Student: What is the starting design, and how does it sit on its target?

The target, an anti-sigma factor antagonist from a Bacillota bacterium: MEQQFKVLDDVLLVSLTGELDLHTSKPMKDSIDNYLKENPKIKNILMDLEYVDFIDSTGLVVIIGRYRAIQERGGKLIFVKASPRVKRLLEISGVERIASFVDSTNEALLKLGRDSSGR

The starting nanobody: EVQLVESGGGLVQPGGSLRLSCTTSTSLSGLIAVGWYRQAPGKQRELVASIIGPDFIYYADSMKGRFTISRDNARNTVFLEMNNLTTEDTAVYYCNAARIDRSRDPYDYWGQGTQVTVSS

Computed backbone of the complex, before any changes:
Amino acid sequence: MEQQFKVLDDVLLVSLTGELDLHTSKPMKDSIDNYLKENPKIKNILMDLEYVDFIDSTGLVVIIGRYRAIQERGGKLIFVKASPRVKRLLEISGVERIASFVDSTNEALLKLGRDSSGR
Amino acid sequence: EVQLVESGGGLVQPGGSLRLSCTTSTSLSGLIAVGWYRQAPGKQRELVASIIGPDFIYYADSMKGRFTISRDNARNTVFLEMNNLTTEDTAVYYCNAARIDRSRDPYDYWGQGTQVTVSS
């Protein structure tokens, strides 16, 4: 499982590869929490799921918890490039009620009122 | 709070079958995920099978074709039917569930576990 993080103005971009499960969810949670602590201006999270194969219950818990952390800041959680399998998983689990799905990072930034340069 | 109680573990011969049950203290339809994990001696706990939402089912690759997860919403019970067991399936099997809690951070709930021993 590889995890990459990038700050674009008030947006934290999280890129994940592999499975989000019992062993990978805690490192992701800890990294996101650290970015939120070190960057008080972050209000939104974009999760790039292009290379994510599966999310188990422990991964879903971490995602929902990070949504609540962002919601407390008045922000949004957006999923980018989820595969049909992962999108169906998130939709039938009810997570889509707290987050949006888009097909590209540019589309996500536009949904947040920004262009591709983060403005 | 969600309480999970596993049952159905025990001693079984190689090639045998066993059915585990997990009874939840709340409606299964109120949980975003339920599933089974296992932990063999000296190993990390690993996913066996999961039901996400109403009917999305996932099996870890090594269990595919041998194990079946199912549930009975009326009885708040999740099942794991295990077939063609080998000694490598010997482990404590744990039920797991996740719920969105409006008043607190979401949390995984774990049962106490039930021992499955596959031995000649």
């Amino acid at each position: 499982m590889e995890q990459q993080f990038k700050v674009l103005d008030d947006v934290l971009l999280v890129s994940l590869t592999g499975e989000l499960d019992l062993h990978t969810s805690k490192p992701m949670k800890d990294s996101i929490d650290n970015y939120l602590k070190e960057n008080p201006k972050i209000k939104n999270i974009l999760m790039d799921l292009e290379y994510v194969d599966f999310i188990d219950s422990t991964g879903l818990v971490v995602i929902i918890g990070r949504y609540r952390a962002i919601q407390e800041r008045g922000g949004k959680l957006i999923f980018v490039k989820a595969s049909p399998r992962v999108k169906r998983l998130l939709e039938i689990s009810g997570v889509e009620r707290i987050a949006s799905f888009v097909d590209s990072t540019n589309e996500a930034l536009l949904k947040l009122g920004r262009d591709s340069s983060g403005r | 709070e969600v309480q999970l109680v596993e049952s159905g573990g025990g001693l079984v011969q190689p090639g045998g079958s066993l059915r585990l049950s997990c009874t939840t203290s709340t409606s299964l339809s109120g949980l975003i995920a339920v599933g089974w994990y296992r932990q063999a001696p000296g190993k990390q706990r690993e996913l066996v099978a999961s039901i996400i939402g109403p009917d999305f089912i996932y099996y870890a690759d090594s269990m595919k074709g041998r194990f079946t997860i199912s549930r009975d919403n009326a009885r708040n019970t999740v099942f794991l039917e295990m077939n063609n067991l080998t000694t490598e399936d010997t482990a404590v099997y744990y039920c797991n569930a996740a719920r969105i809690d409006r008043s607190r951070d979401p949390y995984d709930y774990w049962g106490q576990g039930t021992q499955v021993t596959v031995s000649s």

Tutor: Every structure and binding outcome here is a model's prediction, not an experimental finding. Numbering runs sequentially along each chain, with no antibody scheme.

The nanobody's CDR3 lies along the target helix bearing T58, V61, I64 and R68. CDR2 covers the target's L89 and I92, with polar links to E19 and R88, while CDR1 touches S57 and L60. The framework also takes part, meeting the target's L22, H23 and D56.

Student: What does D108E, in the binder's CDR3, do?

Tutor: It is predicted to bind about as well, so the starting design remains the incumbent, the best so far. Aspartate rests against the target's T58 and V61, whereas the longer glutamate keeps only V61, and nearby packing shifts. Neither acid has a charged partner here, which may explain the indifference.

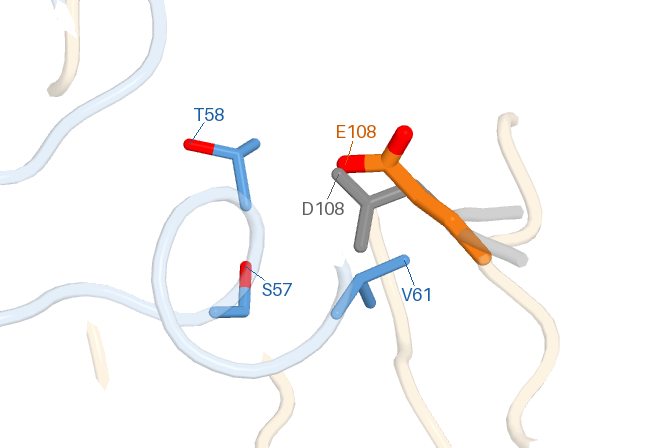
D108E beside target S57, T58 and V61, with the old side chain gray, the new one orange and target residues blue. Here and below, any dashes link polar atoms that lie close in one sampled model; the description keeps to bonds found in a majority of the models.

Student: How about Y58G in CDR2 with P106V in CDR3?

Tutor: The pair is predicted to bind worse. Binder Y58 hydrogen-bonds to the target's E19 and leans on F54 and R85, while binder P106 nestles against target V61, I64 and G65. Glycine removes a whole side chain and valine gives up proline's rigidity, so either could be costly. The variant has no reliable pose to inspect.

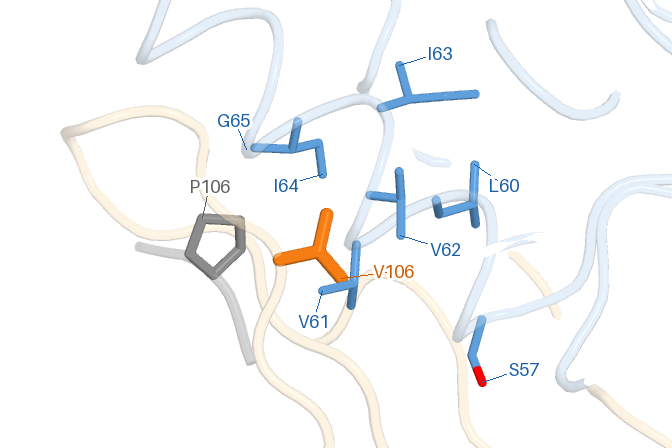
P106V near target V61, I64 and G65.

Student: And F56M, in CDR2?

Tutor: Predicted binding is worse. The binder's phenylalanine lies among target R85, R88, L89 and I92. Methionine is also hydrophobic, but a flat ring probably fills this space better than a flexible chain. That is inference, since the variant's placement is uncertain.

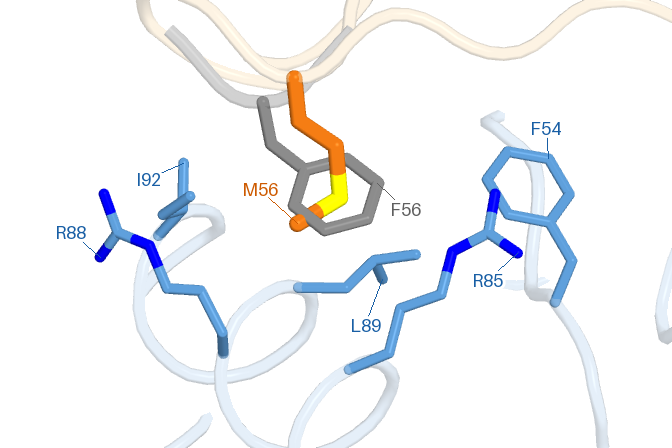
F56M with target R85, R88, L89 and I92.

Student: What happens with D101I in CDR3?

Tutor: This variant is predicted to bind worse. Binder D101 hydrogen-bonds to target R68 through a backbone atom, so a lost side-chain bond is not an obvious explanation. Branched isoleucine might reshape the loop, but there is no trustworthy pose to check.

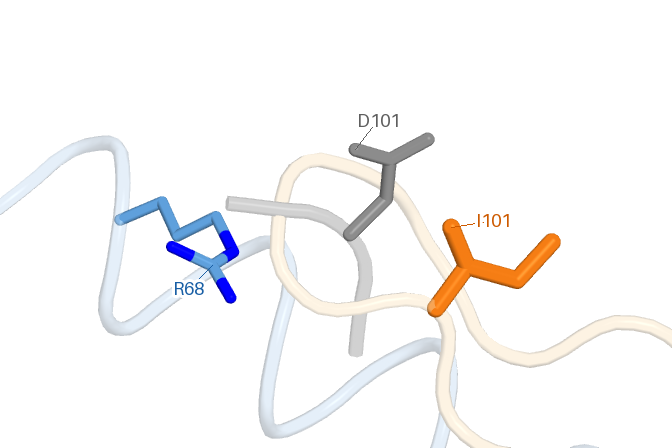
D101I beside target R68.

Student: What of D55Y, in CDR2?

Tutor: The prediction is worse binding, with no dependable pose. Binder D55 forms a salt bridge with target R88. Neutral tyrosine cannot supply that charge pairing, which is the likely cost.

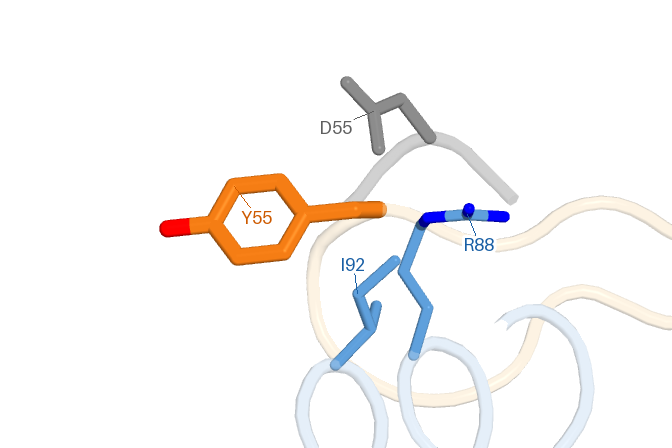
D55Y with target R88 and I92.

Student: Suppose P54D in CDR2 is paired with P106Y?

Tutor: Together they are predicted to bind worse. Binder P54 rests on target I92, an unpromising neighbor for a charge, and tyrosine is much bulkier than the proline lying against target G65. The variant cannot be placed with confidence, and either mutation could be responsible.

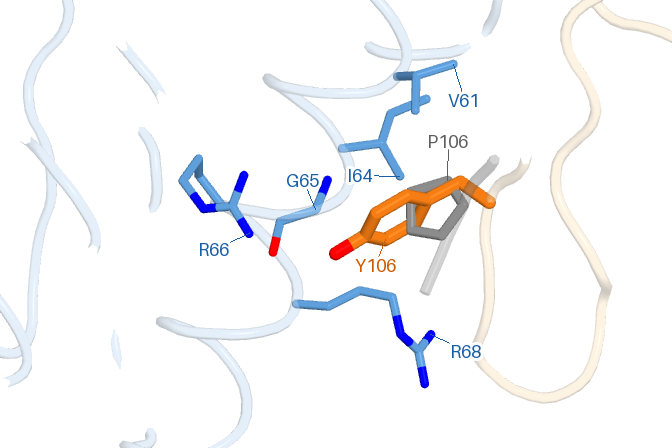
P106Y near target V61, I64, G65 and R68.

Student: And I100Q with P106F, both in CDR3?

Tutor: Worse binding is predicted. Binder I100 and P106 both touch target I64. Glutamine makes one partner polar and phenylalanine enlarges the other, but with the pose unresolved, both explanations stay tentative.

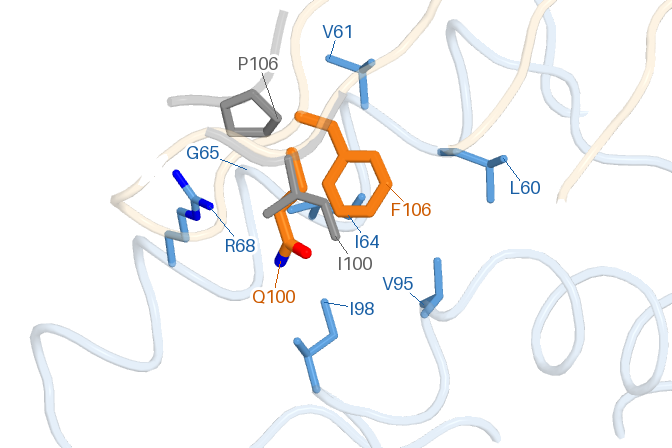
P106F and I100Q around target V61, I64 and G65.

Student: How does G53S in CDR2 fare with D108L?

Tutor: The combination is predicted to bind worse and yields no convincing pose. Binder G53 only grazes target I92 and S93, though glycine may permit a turn that serine strains. Leucine seems chemically reasonable beside target V61, but this variant cannot separate the two effects.

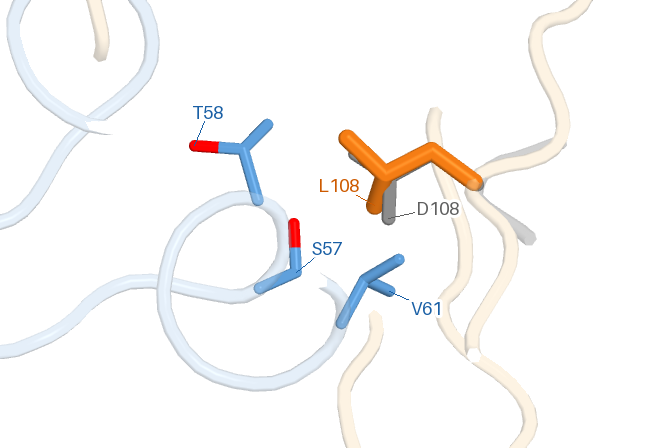
D108L near target S57, T58 and V61.

Student: What about P106L alone?

Tutor: On its own it is predicted to bind worse, again without a settled pose. Every variant replacing this proline, with valine, tyrosine, phenylalanine or leucine, fares poorly, and here the mutation is isolated. A compact, rigid ring probably suits the shallow surface at target G65 and helps hold CDR3 in shape.

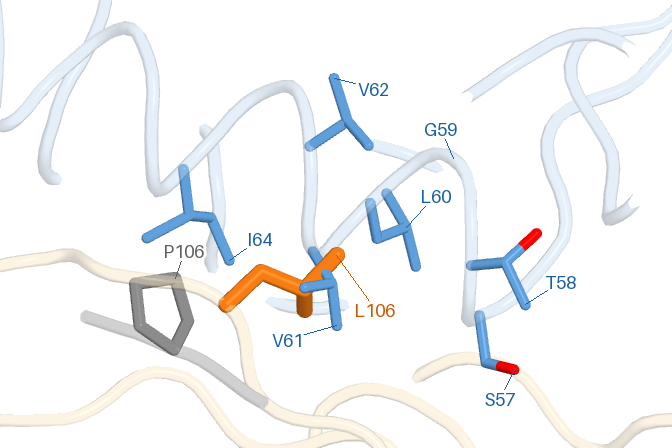
P106L near target L60, V61 and I64.

Student: What does R104F do in CDR3?

Tutor: It is predicted to bind far better and becomes the incumbent. The arginine merely brushes target R68, a like charge, whereas phenylalanine settles against the target's R97 and I98. Binder D105 now forms a salt bridge with R68, which loses its backbone bond with binder D101. The gain plausibly comes from both new nonpolar packing and relief of charge repulsion.

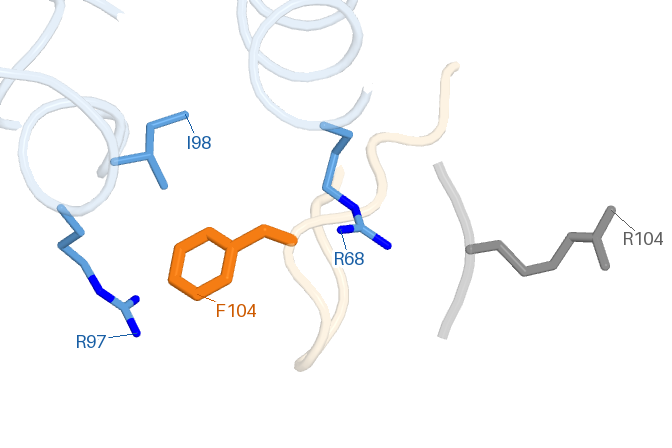
R104F with target R68, R97 and I98.

Student: From there, what about Y58F with F104W?

Tutor: That variant is predicted to bind worse than the incumbent. Without its hydroxyl, binder residue 58 loses the hydrogen bond to target E19, though it keeps F54 and picks up L89. Tryptophan sits against target I64, G65 and R68 instead of R97 and I98, perhaps because it is too large for phenylalanine's spot. Either loss could matter.

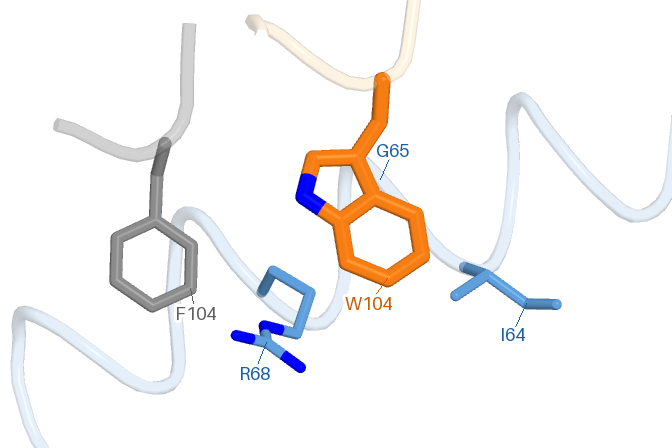
F104W with target I64, G65 and R68.

Student: And I52V in CDR2 together with D108L?

Tutor: These are predicted to bind better, and both pass into the new incumbent. The smaller valine keeps target F54 and L89 but lets go of D56, L60 and I92. At binder position 108, aspartate touches only target V61 in the previous incumbent, while leucine spans S57, T58 and V61, plausibly sparing the cost of burying a charge. Binder Y37 also gains a hydrogen bond to the backbone of target L22.

Neither mutation is isolated. D108L also appears in the unfavorable pairing with G53S, so its companion or the background evidently matters.

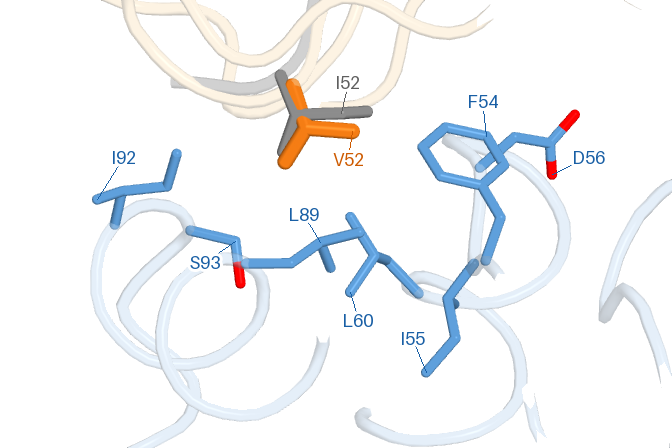
I52V among target F54, L60, L89 and I92.

Student: What comes of L31F in CDR1 with D105N in CDR3?

Tutor: Better binding is predicted, so the incumbent takes on both. Binder residue 31 has no lasting target contact before or after. Asparagine replaces the salt bridge to target R68 with a hydrogen bond, and binder I32 gains contact with target S93. Phenylalanine might adjust CDR1 indirectly, but the contacts do not clearly explain the improvement or say which mutation supplies it.

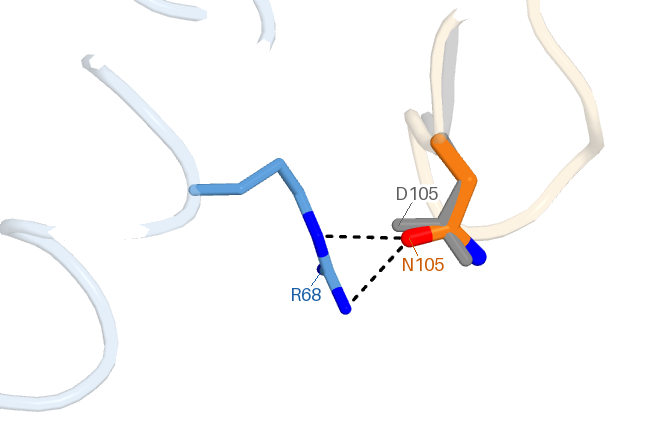
D105N beside target R68.

Student: How about I100L?

Tutor: It is predicted to bind worse. Both side chains touch target I64, but with leucine the binder's I32 loses target S93. Glutamine at this position is also part of a poorer variant, so isoleucine's particular branched shape may matter beyond simple hydrophobicity.

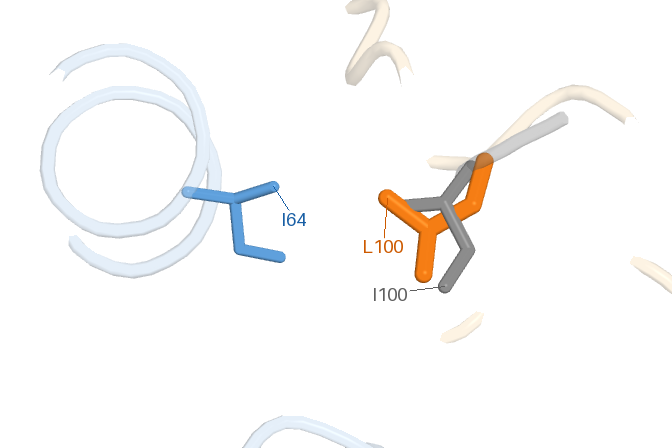
I100L beside target I64.

Student: And Y58N with R99S, the latter in CDR3?

Tutor: The incumbent stays, as this pair is predicted to bind worse. Asparagine still touches target F54, but hydrogen-bonds to R85 instead of E19. Binder residue 99 has no persistent target contact in either form. Losing tyrosine's reach and ring is a plausible cause, though an indirect effect of the serine cannot be excluded.

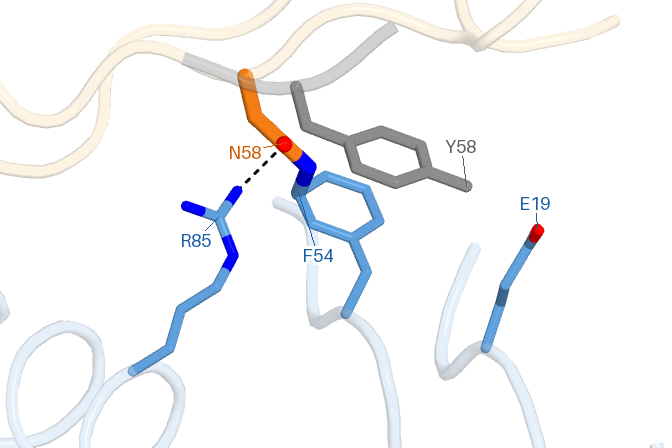
Y58N with target E19, F54 and R85.

Student: What if Y58N comes with I32L in CDR1?

Tutor: Then the variant is predicted to bind far worse. Asparagine again trades target E19 for R85, and leucine keeps target S93 but loses L60. Despite some new contacts, the binder also loses A33 against target S57, S50 against F54, and Y37's bond to the L22 backbone. The steeper decline hints that isoleucine matters at position 32, although I32L is never seen alone.

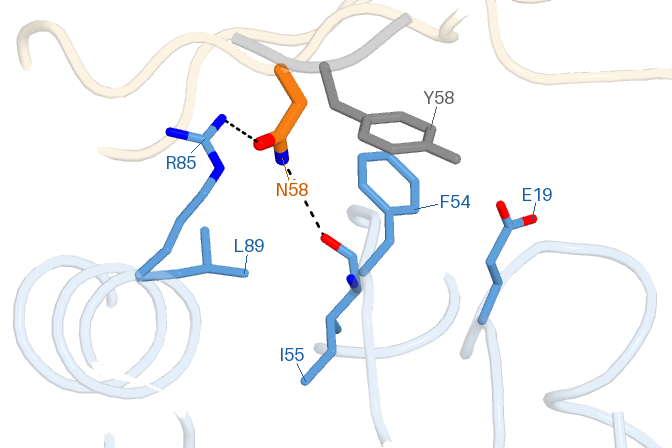
Y58N with target E19, F54, R85 and L89.

Student: Which design is best overall?

Tutor: The one carrying L31F, I52V, R104F, D105N and D108L. It is predicted to bind far better than the starting design, and its modelled interface is confident.

Its sequence: EVQLVESGGGLVQPGGSLRLSCTTSTSLSGFIAVGWYRQAPGKQRELVASIVGPDFIYYADSMKGRFTISRDNARNTVFLEMNNLTTEDTAVYYCNAARIDRSFNPYLYWGQGTQVTVSS

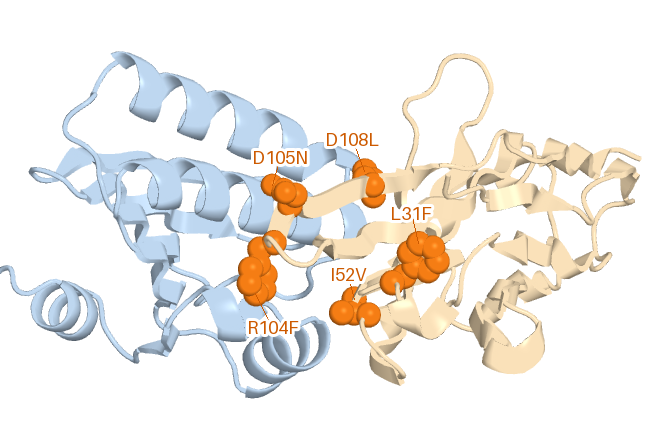
The final complex, with the target pale blue, the binder pale orange and side chains that differ from the start as orange spheres.

Student: So what does this target want from a binder?

Tutor: The predictions favor closely fitted hydrophobic side chains edged by polar partners. In CDR3, that means phenylalanine at 104 against target R97 and I98, the clearest single gain, plus I100 and P106 against the helix around target I64. The best design also has leucine at 108 over target V61 and neutral asparagine at 105 bonding to target R68, though each arrives with another mutation.

In CDR2, the predictions favor aromatic F56 against target L89 and I92, and acidic D55 opposite target R88. Binder Y58, whose hydroxyl reaches target E19, and I32 in CDR1, against target L60 and S93, also look worth keeping, on evidence from paired mutations. Framework Y37, R45 and W110 cover target L22, but no variant probes them.

The predictions argue against replacing the binder's P106, removing the acid at 55, putting isoleucine at 101 or keeping arginine at 104. They also caution against assuming that similar side chains are interchangeable, since even F56M and I100L are predicted to bind worse.